# Mutations in a nanobody against a bacterial winged helix-turn-helix protein

Target, a bacterial winged helix-turn-helix protein: MNLSLITREAVLAAMAECDHVGRDRFLEIYGFERARRYVLRHDGVHYDSKAIIGVAHRYVTGHPLTAGEFSGGRRTVGRLLTRLGFDVVTDGPR

Starting nanobody, numbered sequentially along the chain: QVQLVESGGGLVQAEGSLRLSCLVSGDIGSPYILGWYRQAPGKQREFVARIDFFDYAIYADSVRGRFTISKDNSKKTLYLQMGSLQPEDTAVYYCRLDSSGSYWGQGTQVTVSS

Computed backbone of the complex, before any changes:
């Protein structure tokens, strides 16, 4: 799975969608679970980093990734978000 | 090239109102987020409000109910209507565009006296 296609603006768009529909509904619509360890933090708002990346893929290609298609770990989602200039924190709130 | 120019700052009495403007020039991409941030002397810059390309707004808790962010796409202008101003709202207010990159204006001073 090539996550390198995901851009900063695609992540911002996924965050905006999450803000608009709400966290729990966002996770339900796209089939993701709450982040267990690595959380995207932006302007004091916390986001489920794996879900955000999966949905950001839709803003680049037209198709979201499913939870089973990629890893949500530090070396994949965490590294990507940090490279795009986002703040990723551990042990995020529930 | 993108440029952001704030205006509308000044001195106002407590409980007063001000409207800040941010003129955005250049080619801004989509998706994007426009926002207001502020920095008081000796403090870190803090988030005030943002509005995304869906027109959905998010506010810091300290300003919710008192400030309103809006934009006028035809005038390429972002606004912050500030009401019920208090001395703790005194700061330099900055406009920000966040898209493929992050762009900031030069800031406009707001001073609230009691």
């Amino acid at each position: 799975m090539n996550l390198s296609l995901i851009t900063r603006e695609a992540v911002l768009a996924a965050m905006a969608e999450c803000d608009h529909v709400g966290r729990d509904r966002f996770l339900e619509i796209y089939g993701f679970e709450r982040a267990r360890r690595y959380v995207l933090r932006h302007d004091g708002v916390h986001y489920d980093s794996k879900a955000i990346i999966g949905v950001a893929h839709r803003y680049v290609t037209g198709h979201p990734l499913t939870a089973g298609e990629f890893s949500g770990g530090r070396r994949t989602v965490g590294r990507l978000l940090t490279r795009l200039g986002f703040d990723v924190v551990t042990d995020g709130p529930r | 090239q993108v440029q952001l120019v704030e205006s509308g700052g000044g001195l106002v009495q407590a409980e007063g109102s001000l409207r800040l403007s941010c003129l955005v020039s250049g080619d801004i991409g989509s998706p994007y987020i426009l926002g207001w941030y502020r920095q008081a002397p000796g403090k870190q810059r803090e988030f005030v409000a943002r509005i995304d390309f869906f027109d959905y707004a998010i506010y810091a808790d300290s300003v919710r109910g008192r400030f309103t962010i809006s934009k006028d796409n035809s005038k390429k202008t972002l606004y912050l209507q500030m009401g019920s101003l208090q001395p703790e709202d005194t700061a330099v207010y900055y406009c920000r565009l966040d898209s493929s990159g992050s762009y900031w204006g030069q800031g406009t001073q707001v001073t609230v006296s009691s």

All structures and binding effects described here were computed, and none was measured.

Round 1. The interaction made by the Ser30Lys variant was predicted to lose much of its strength against the parent sequence, at this point the starting nanobody. Ser30, in CDR1, had no consistent contact with the target, yet with lysine there the complex could not be modelled reliably. The contacts did not explain the loss.

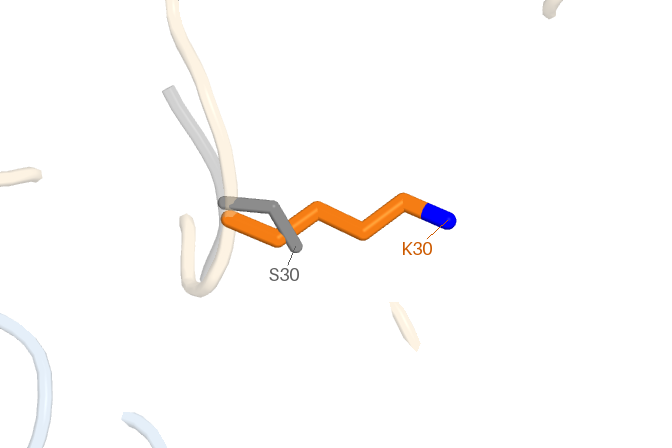
Ser30Lys, with no target residue near enough to draw; close-ups show the old side chain in gray, the new in orange and target residues in blue. Throughout, dashed lines are the polar contacts of just the one model drawn; the text follows the consensus of the predictions, so the two can differ.

Round 2. Under Asp98Gly, predicted affinity for the target went down sharply. Asp98, in CDR3, had formed a salt bridge with target Arg8 and rested against target Leu12, both helical residues. Glycine offers neither the charge nor the side chain for these contacts, which probably explains why no dependable binding arrangement emerged.

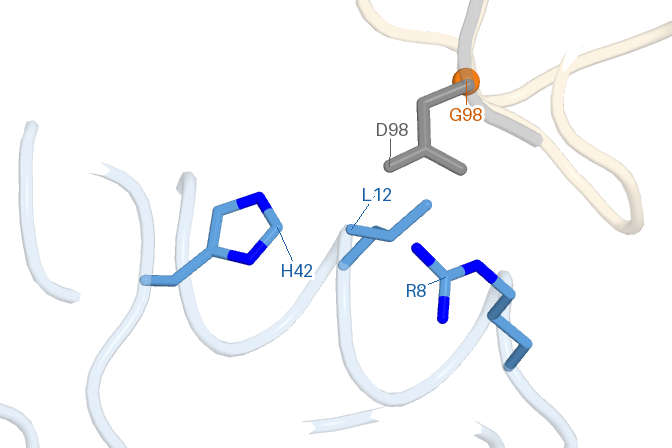
Asp98Gly overlaid on the parent's pose, with target Arg8, Leu12 and His42.

Round 3. There was reason to expect that Ala57Gly made binding neither stronger nor weaker. Neither residue at this CDR2 position engaged the target consistently, so the methyl group appeared dispensable. The parent sequence was kept.

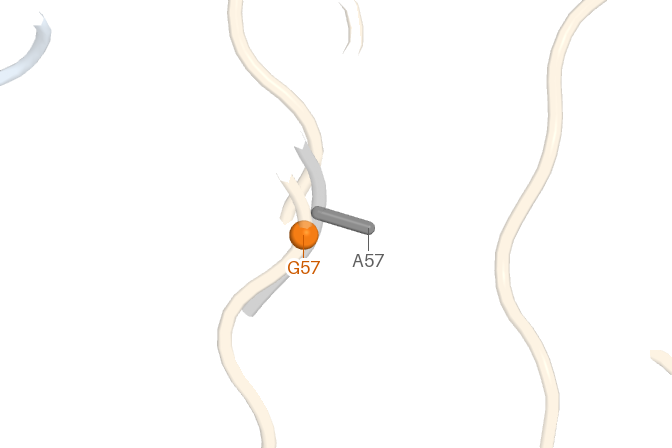
Ala57Gly, with no target residue close enough to draw.

Round 4. As a variant of the parent sequence, Ser100Lys was predicted to be about an equally effective binder. Ser100, in CDR3, had only grazed target Arg8 and Glu9, whereas lysine lay against Glu9 without forming a salt bridge. Binder Phe54 also gained contact with target Glu17, and binder Ile58 with target Val45. The added contact brought no clear benefit, and the mutation was not kept.

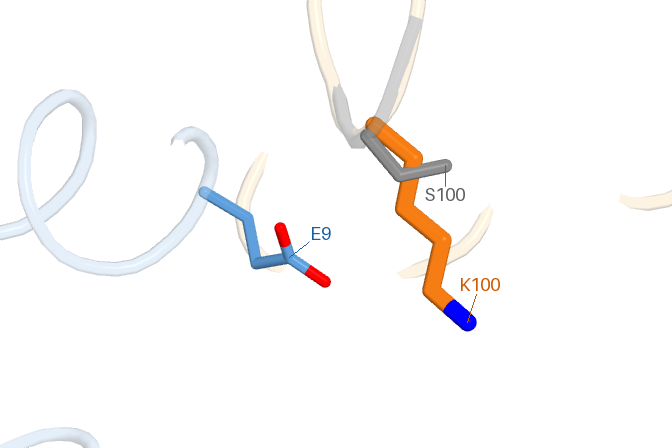
Ser100Lys beside target Glu9.

Round 5. The Arg96Leu variant was predicted to keep roughly the binding strength of the parent sequence. Arg96, in CDR3, had sat near the like charge of target Arg8, and leucine made no lasting target contact. Binder Arg50 gained a hydrogen bond to the backbone of target His42, and binder Ile58 reached target Val45. Any relief of repulsion was apparently too small to matter, and Arg96 stayed.

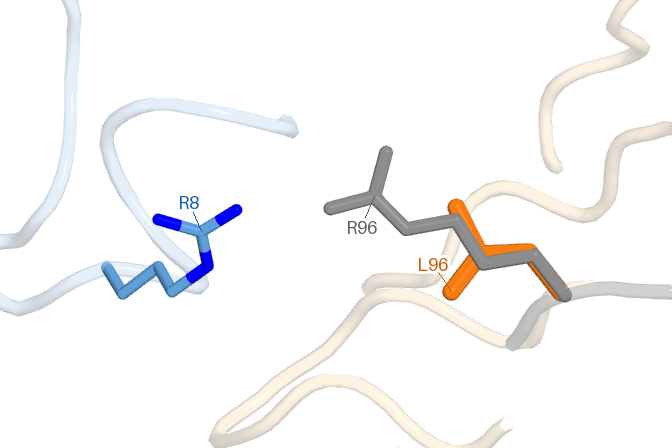
Arg96Leu beside target Arg8.

Round 6. Under Ser100His, computed affinity fell steeply. The serine's light touch on target Arg8 and Glu9 gave way to a complex that could not be placed with confidence. Since lysine had been tolerated, size alone was an unlikely cause; the less adaptable histidine ring may have fitted poorly.

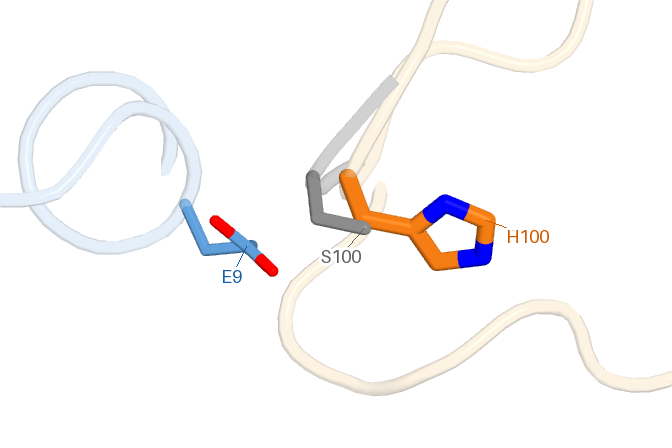
Ser100His beside target Glu9.

Round 7. There was reason to expect that Ser99Pro made binding much weaker. Ser99, in CDR3, had only brushed target Arg8, Glu9 and Leu12, but the variant yielded no reliable complex. Proline restricts the backbone and removes its amide hydrogen, so it may have distorted the loop next to binder Asp98.

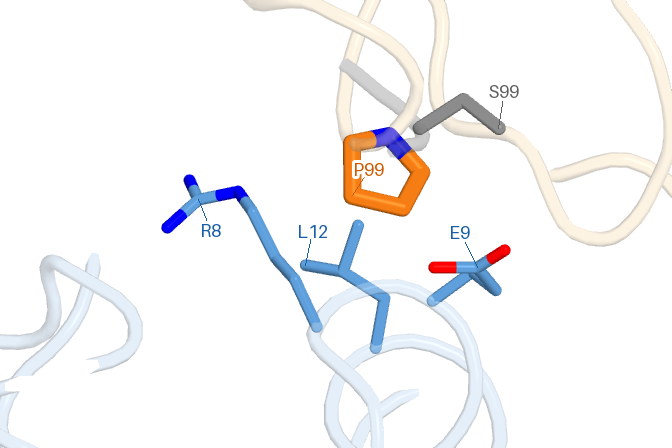
Ser99Pro overlaid on the parent's pose, with target Arg8, Glu9 and Leu12.

Round 8. Asp98Trp was predicted to be a far weaker binder than the parent sequence. Tryptophan could not reproduce the salt bridge to target Arg8, and the model settled on no trustworthy arrangement. A large ring that might have covered target Leu12 was no more a substitute than glycine, pointing to the carboxylate as the useful feature.

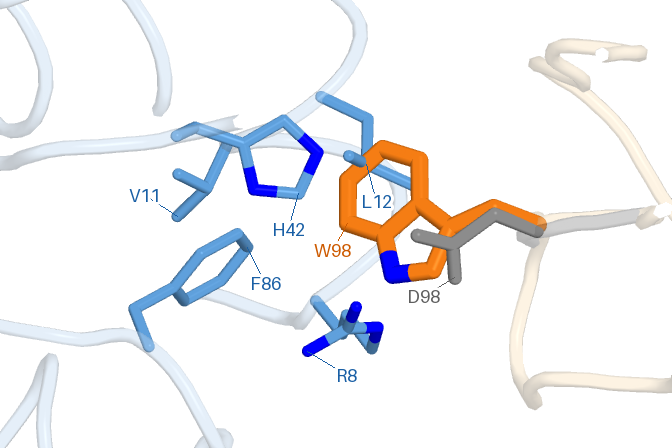
Asp98Trp overlaid on the parent's pose, with target Arg8, Val11, Leu12, His42 and Phe86.

Round 9. The interaction made by the Pro31Gly variant gained predicted strength over the parent sequence. Pro31, in CDR1, had lain against target Glu9 and Ala13, while glycine only skimmed Glu9 and Leu12. The gains came elsewhere: binder Arg50 hydrogen-bonded to the backbone of target His42, binder Asp98 also hydrogen-bonded to His42, and binder Ser100 settled against Glu9. Removing the rigid proline may have let the nanobody seat better. This variant became the parent sequence.

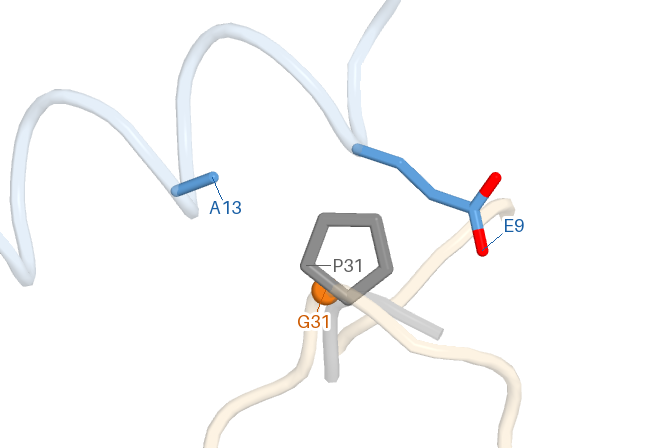
Pro31Gly beside target Glu9 and Ala13.

Round 10. Under Ser30Lys, now alongside Gly31, predicted affinity held about steady. Serine and lysine alike made only glancing contact with target Glu9, and the mutation was not kept. The contrast with round 1 suggested that its effect depended on the neighbouring residue, with glycine perhaps more accommodating than proline.

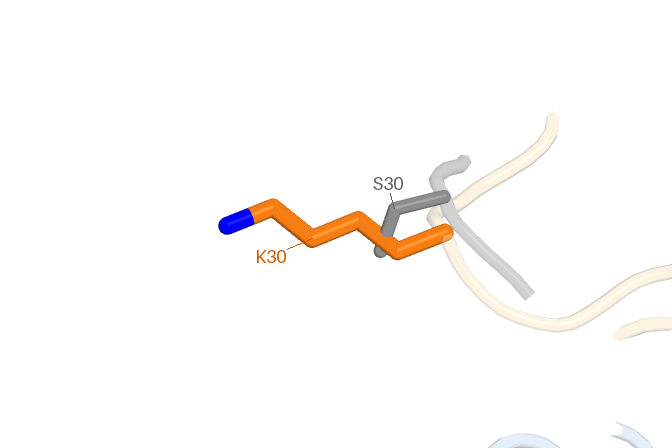
Ser30Lys, with no target residue within drawing range.

Round 11. There was reason to expect that Arg50Val weakened binding greatly. Arg50, in CDR2, had formed salt bridges with target Asp19 on a helix and Asp43 on a loop, and hydrogen bonds with the strand residues His42 and Tyr47. Short, nonpolar valine could supply none of these, the likely reason that no credible complex was found.

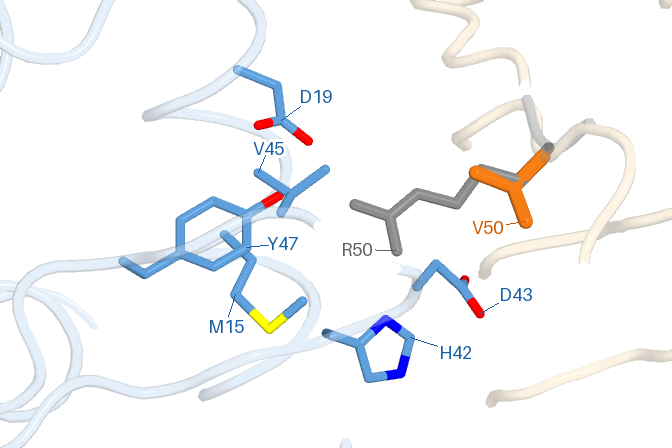
Arg50Val overlaid on the parent's pose, with target Met15, Asp19, His42, Asp43, Val45 and Tyr47.

Round 12. As a variant of the parent sequence, Ser102Val was predicted to be a stronger binder. Ser102, in CDR3, had made no regular target contact, and valine only grazed target Arg8. However, binder Arg96 gained a salt bridge to target Asp43, and binder Ser99 a hydrogen bond to target Glu9. The benefit therefore seemed indirect, perhaps because valine's preference for an extended backbone steadied CDR3. Val102 was carried forward with Gly31.

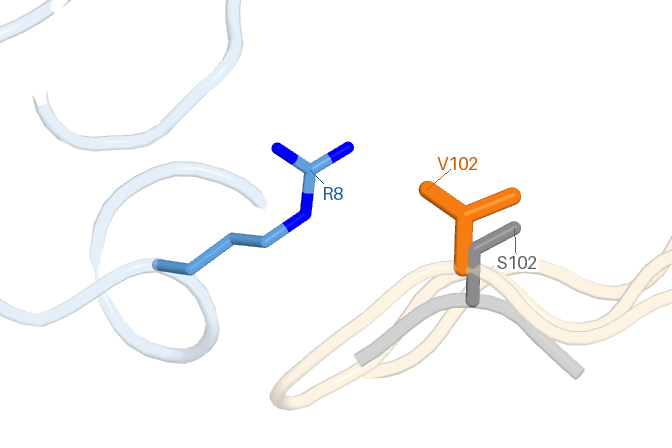
Ser102Val beside target Arg8.

Round 13. The Ser99Tyr variant lost predicted binding strength against the parent sequence. Tyrosine kept the serine's backbone hydrogen bond to target Arg8, but merely leaned on target Glu9 where serine had hydrogen-bonded to it. Binder Ser100 also lost its contact with Glu9. The bulky ring probably disturbed the fit of the loop against this helix.

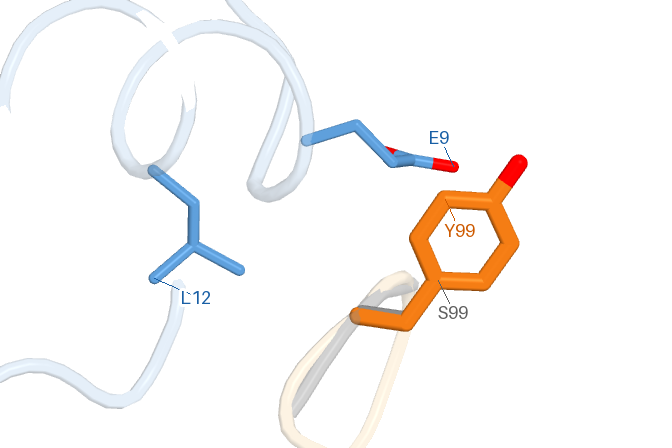
Ser99Tyr beside target Glu9 and Leu12.

Round 14. Under Gly31Pro, which restored the original residue, computed affinity dropped a long way. Proline regained its contacts with target Glu9 and Ala13, but the bond from binder Arg50 to the target His42 backbone disappeared, as did the contacts of binder Ser99 and Ser100 with Glu9. As in round 9, proline's local contacts seemed to come at the expense of the wider interface.

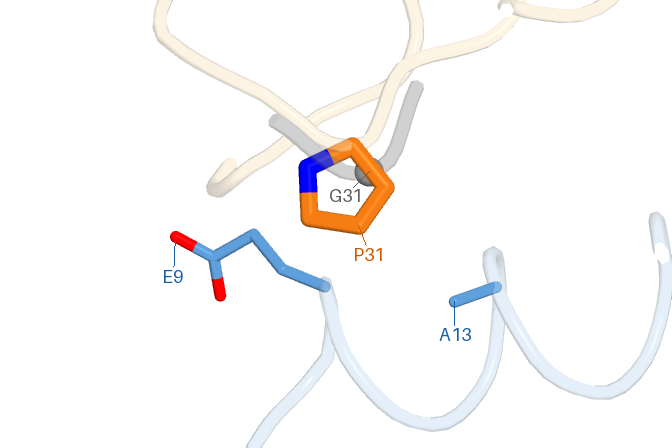
Gly31Pro beside target Glu9 and Ala13.

Round 15. There was reason to expect that Asp52Met made binding far weaker. Asp52, in CDR2, had rested on target Ala16, close to the like charge of target Asp19. Methionine removed that apparent mismatch, yet the complex could no longer be modelled reliably. The contacts left this unexplained, though the short aspartate may have helped shape CDR2.

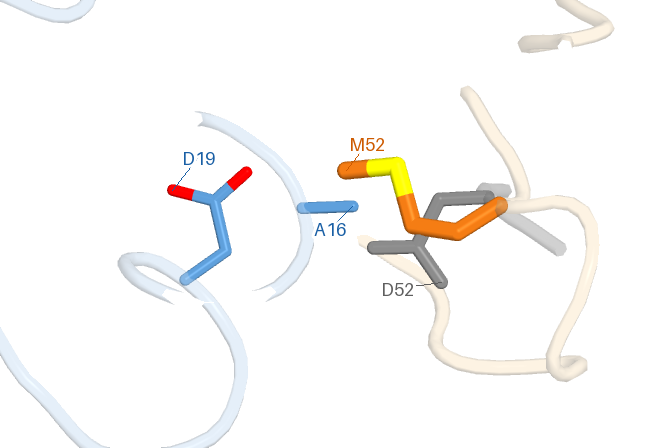
Asp52Met beside target Ala16 and Asp19.

Round 16. Phe53Tyr was predicted to be a weaker binder than the parent sequence. Phe53, in CDR2, had covered target Ala13 and Ala16, whereas tyrosine held no stable contact, and binder Ser99 and Ser100 lost their contacts with target Glu9. Alanine methyl groups offer a hydroxyl no bonding partner, so this patch probably suited the purely nonpolar ring better.

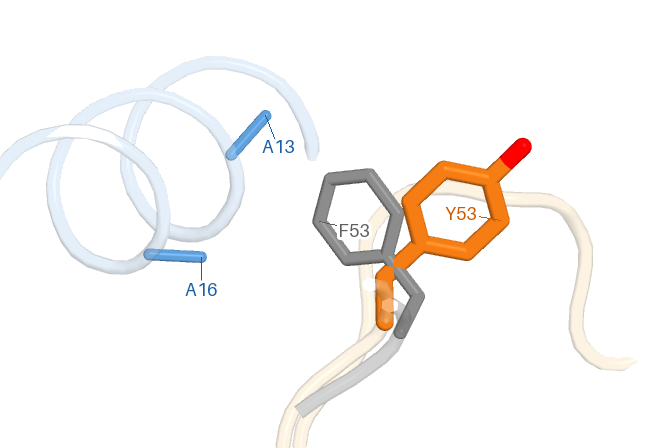
Phe53Tyr beside target Ala13 and Ala16.

Round 17. The interaction made by the Arg96Thr variant was predicted to lose a great deal of strength. Threonine made no sustained target contact, giving up the salt bridge to target Asp43 along with the repulsion near target Arg8. Binder Ser99 also lost its hydrogen bond to target Glu9. Leucine had been tolerated in round 5, before that bridge formed, so the arginine may have become important since, although threonine could also simply suit the position less well.

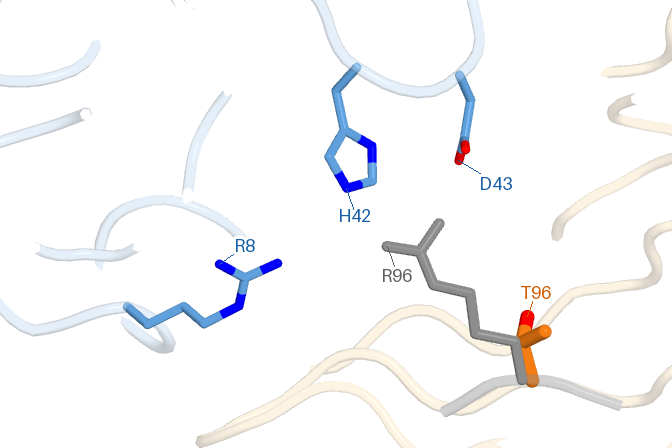
Arg96Thr beside target Arg8, His42 and Asp43.

Round 18. Under Gly31Lys, predicted affinity went up. Where glycine had only skimmed target Glu9 and Leu12, lysine lay against target Glu9, Ala13 and Tyr59. It plausibly supplied side-chain contact without proline's backbone constraint, and its charge may have suited Glu9, though no salt bridge appeared. Binder Ser99 lost its hydrogen bond to Glu9, so that bond was evidently not essential. Lys31 joined Val102 in the parent sequence.

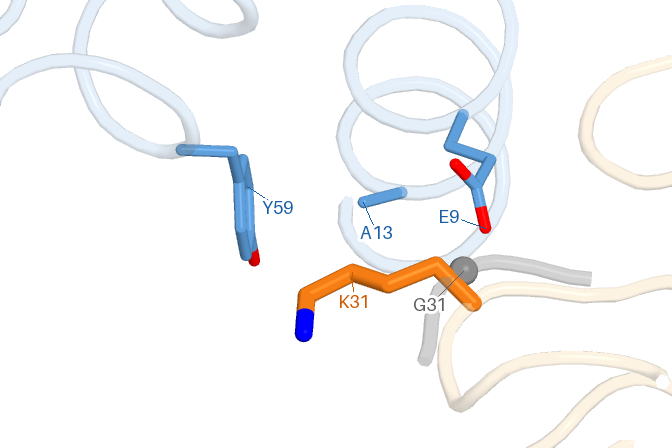
Gly31Lys beside target Glu9, Ala13 and Tyr59.

Round 19. There was reason to expect that Asp98Ile made binding much weaker. Aspartate had paired with target Arg8, hydrogen-bonded to target His42 and touched target Leu12. Isoleucine could have matched only the last of these, and it gave no dependable complex, again suggesting a need for the carboxylate.

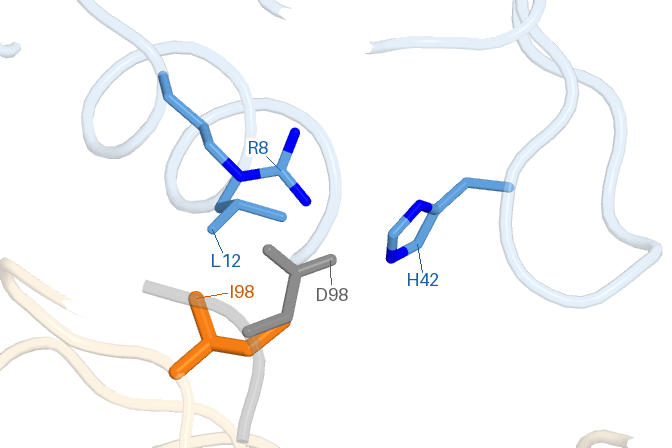
Asp98Ile overlaid on the parent's pose, with target Arg8, Leu12 and His42.

The best design overall came from round 18 and differed from the start by Pro31Lys and Ser102Val. It was predicted to bind far better than the starting nanobody, with a confidently modelled interface.

Final sequence: QVQLVESGGGLVQAEGSLRLSCLVSGDIGSKYILGWYRQAPGKQREFVARIDFFDYAIYADSVRGRFTISKDNSKKTLYLQMGSLQPEDTAVYYCRLDSSGVYWGQGTQVTVSS

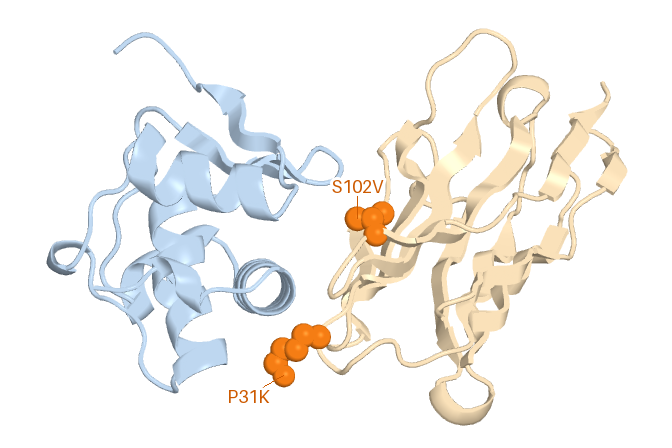
The final complex, with the target in pale blue, the binder in pale orange and the side chains that differ from the start as orange spheres.

The predictions favored complementary charges at the core of this interface: binder Arg50 between target Asp19 and Asp43, Asp98 against target Arg8 and His42, and, in the later designs, Arg96 against Asp43. They also favored a nonpolar ring, Phe53, over target Ala13 and Ala16, with the short Asp52 beside it despite the nearby Asp19. A long, flexible lysine at binder position 31 suited target Glu9, Ala13 and Tyr59, while Val102 appeared to help indirectly.

The other final contacts were never tested by mutation. Binder Ile33 met target Leu12, framework Tyr37 and Phe47 met Asp43, Phe54 met Ala16 and Glu17, Tyr56 and Ile58 met Asp19, and Ile58 also reached Val45.

The predictions argued against proline at binder positions 31 and 99, tyrosine at 53 and 99, histidine at 100, and the uncharged replacements tried at 50, 52 and 98. They also favored rechecking a position after its surroundings changed, since the same mutation at position 30 was costly in one parent sequence and neutral in another.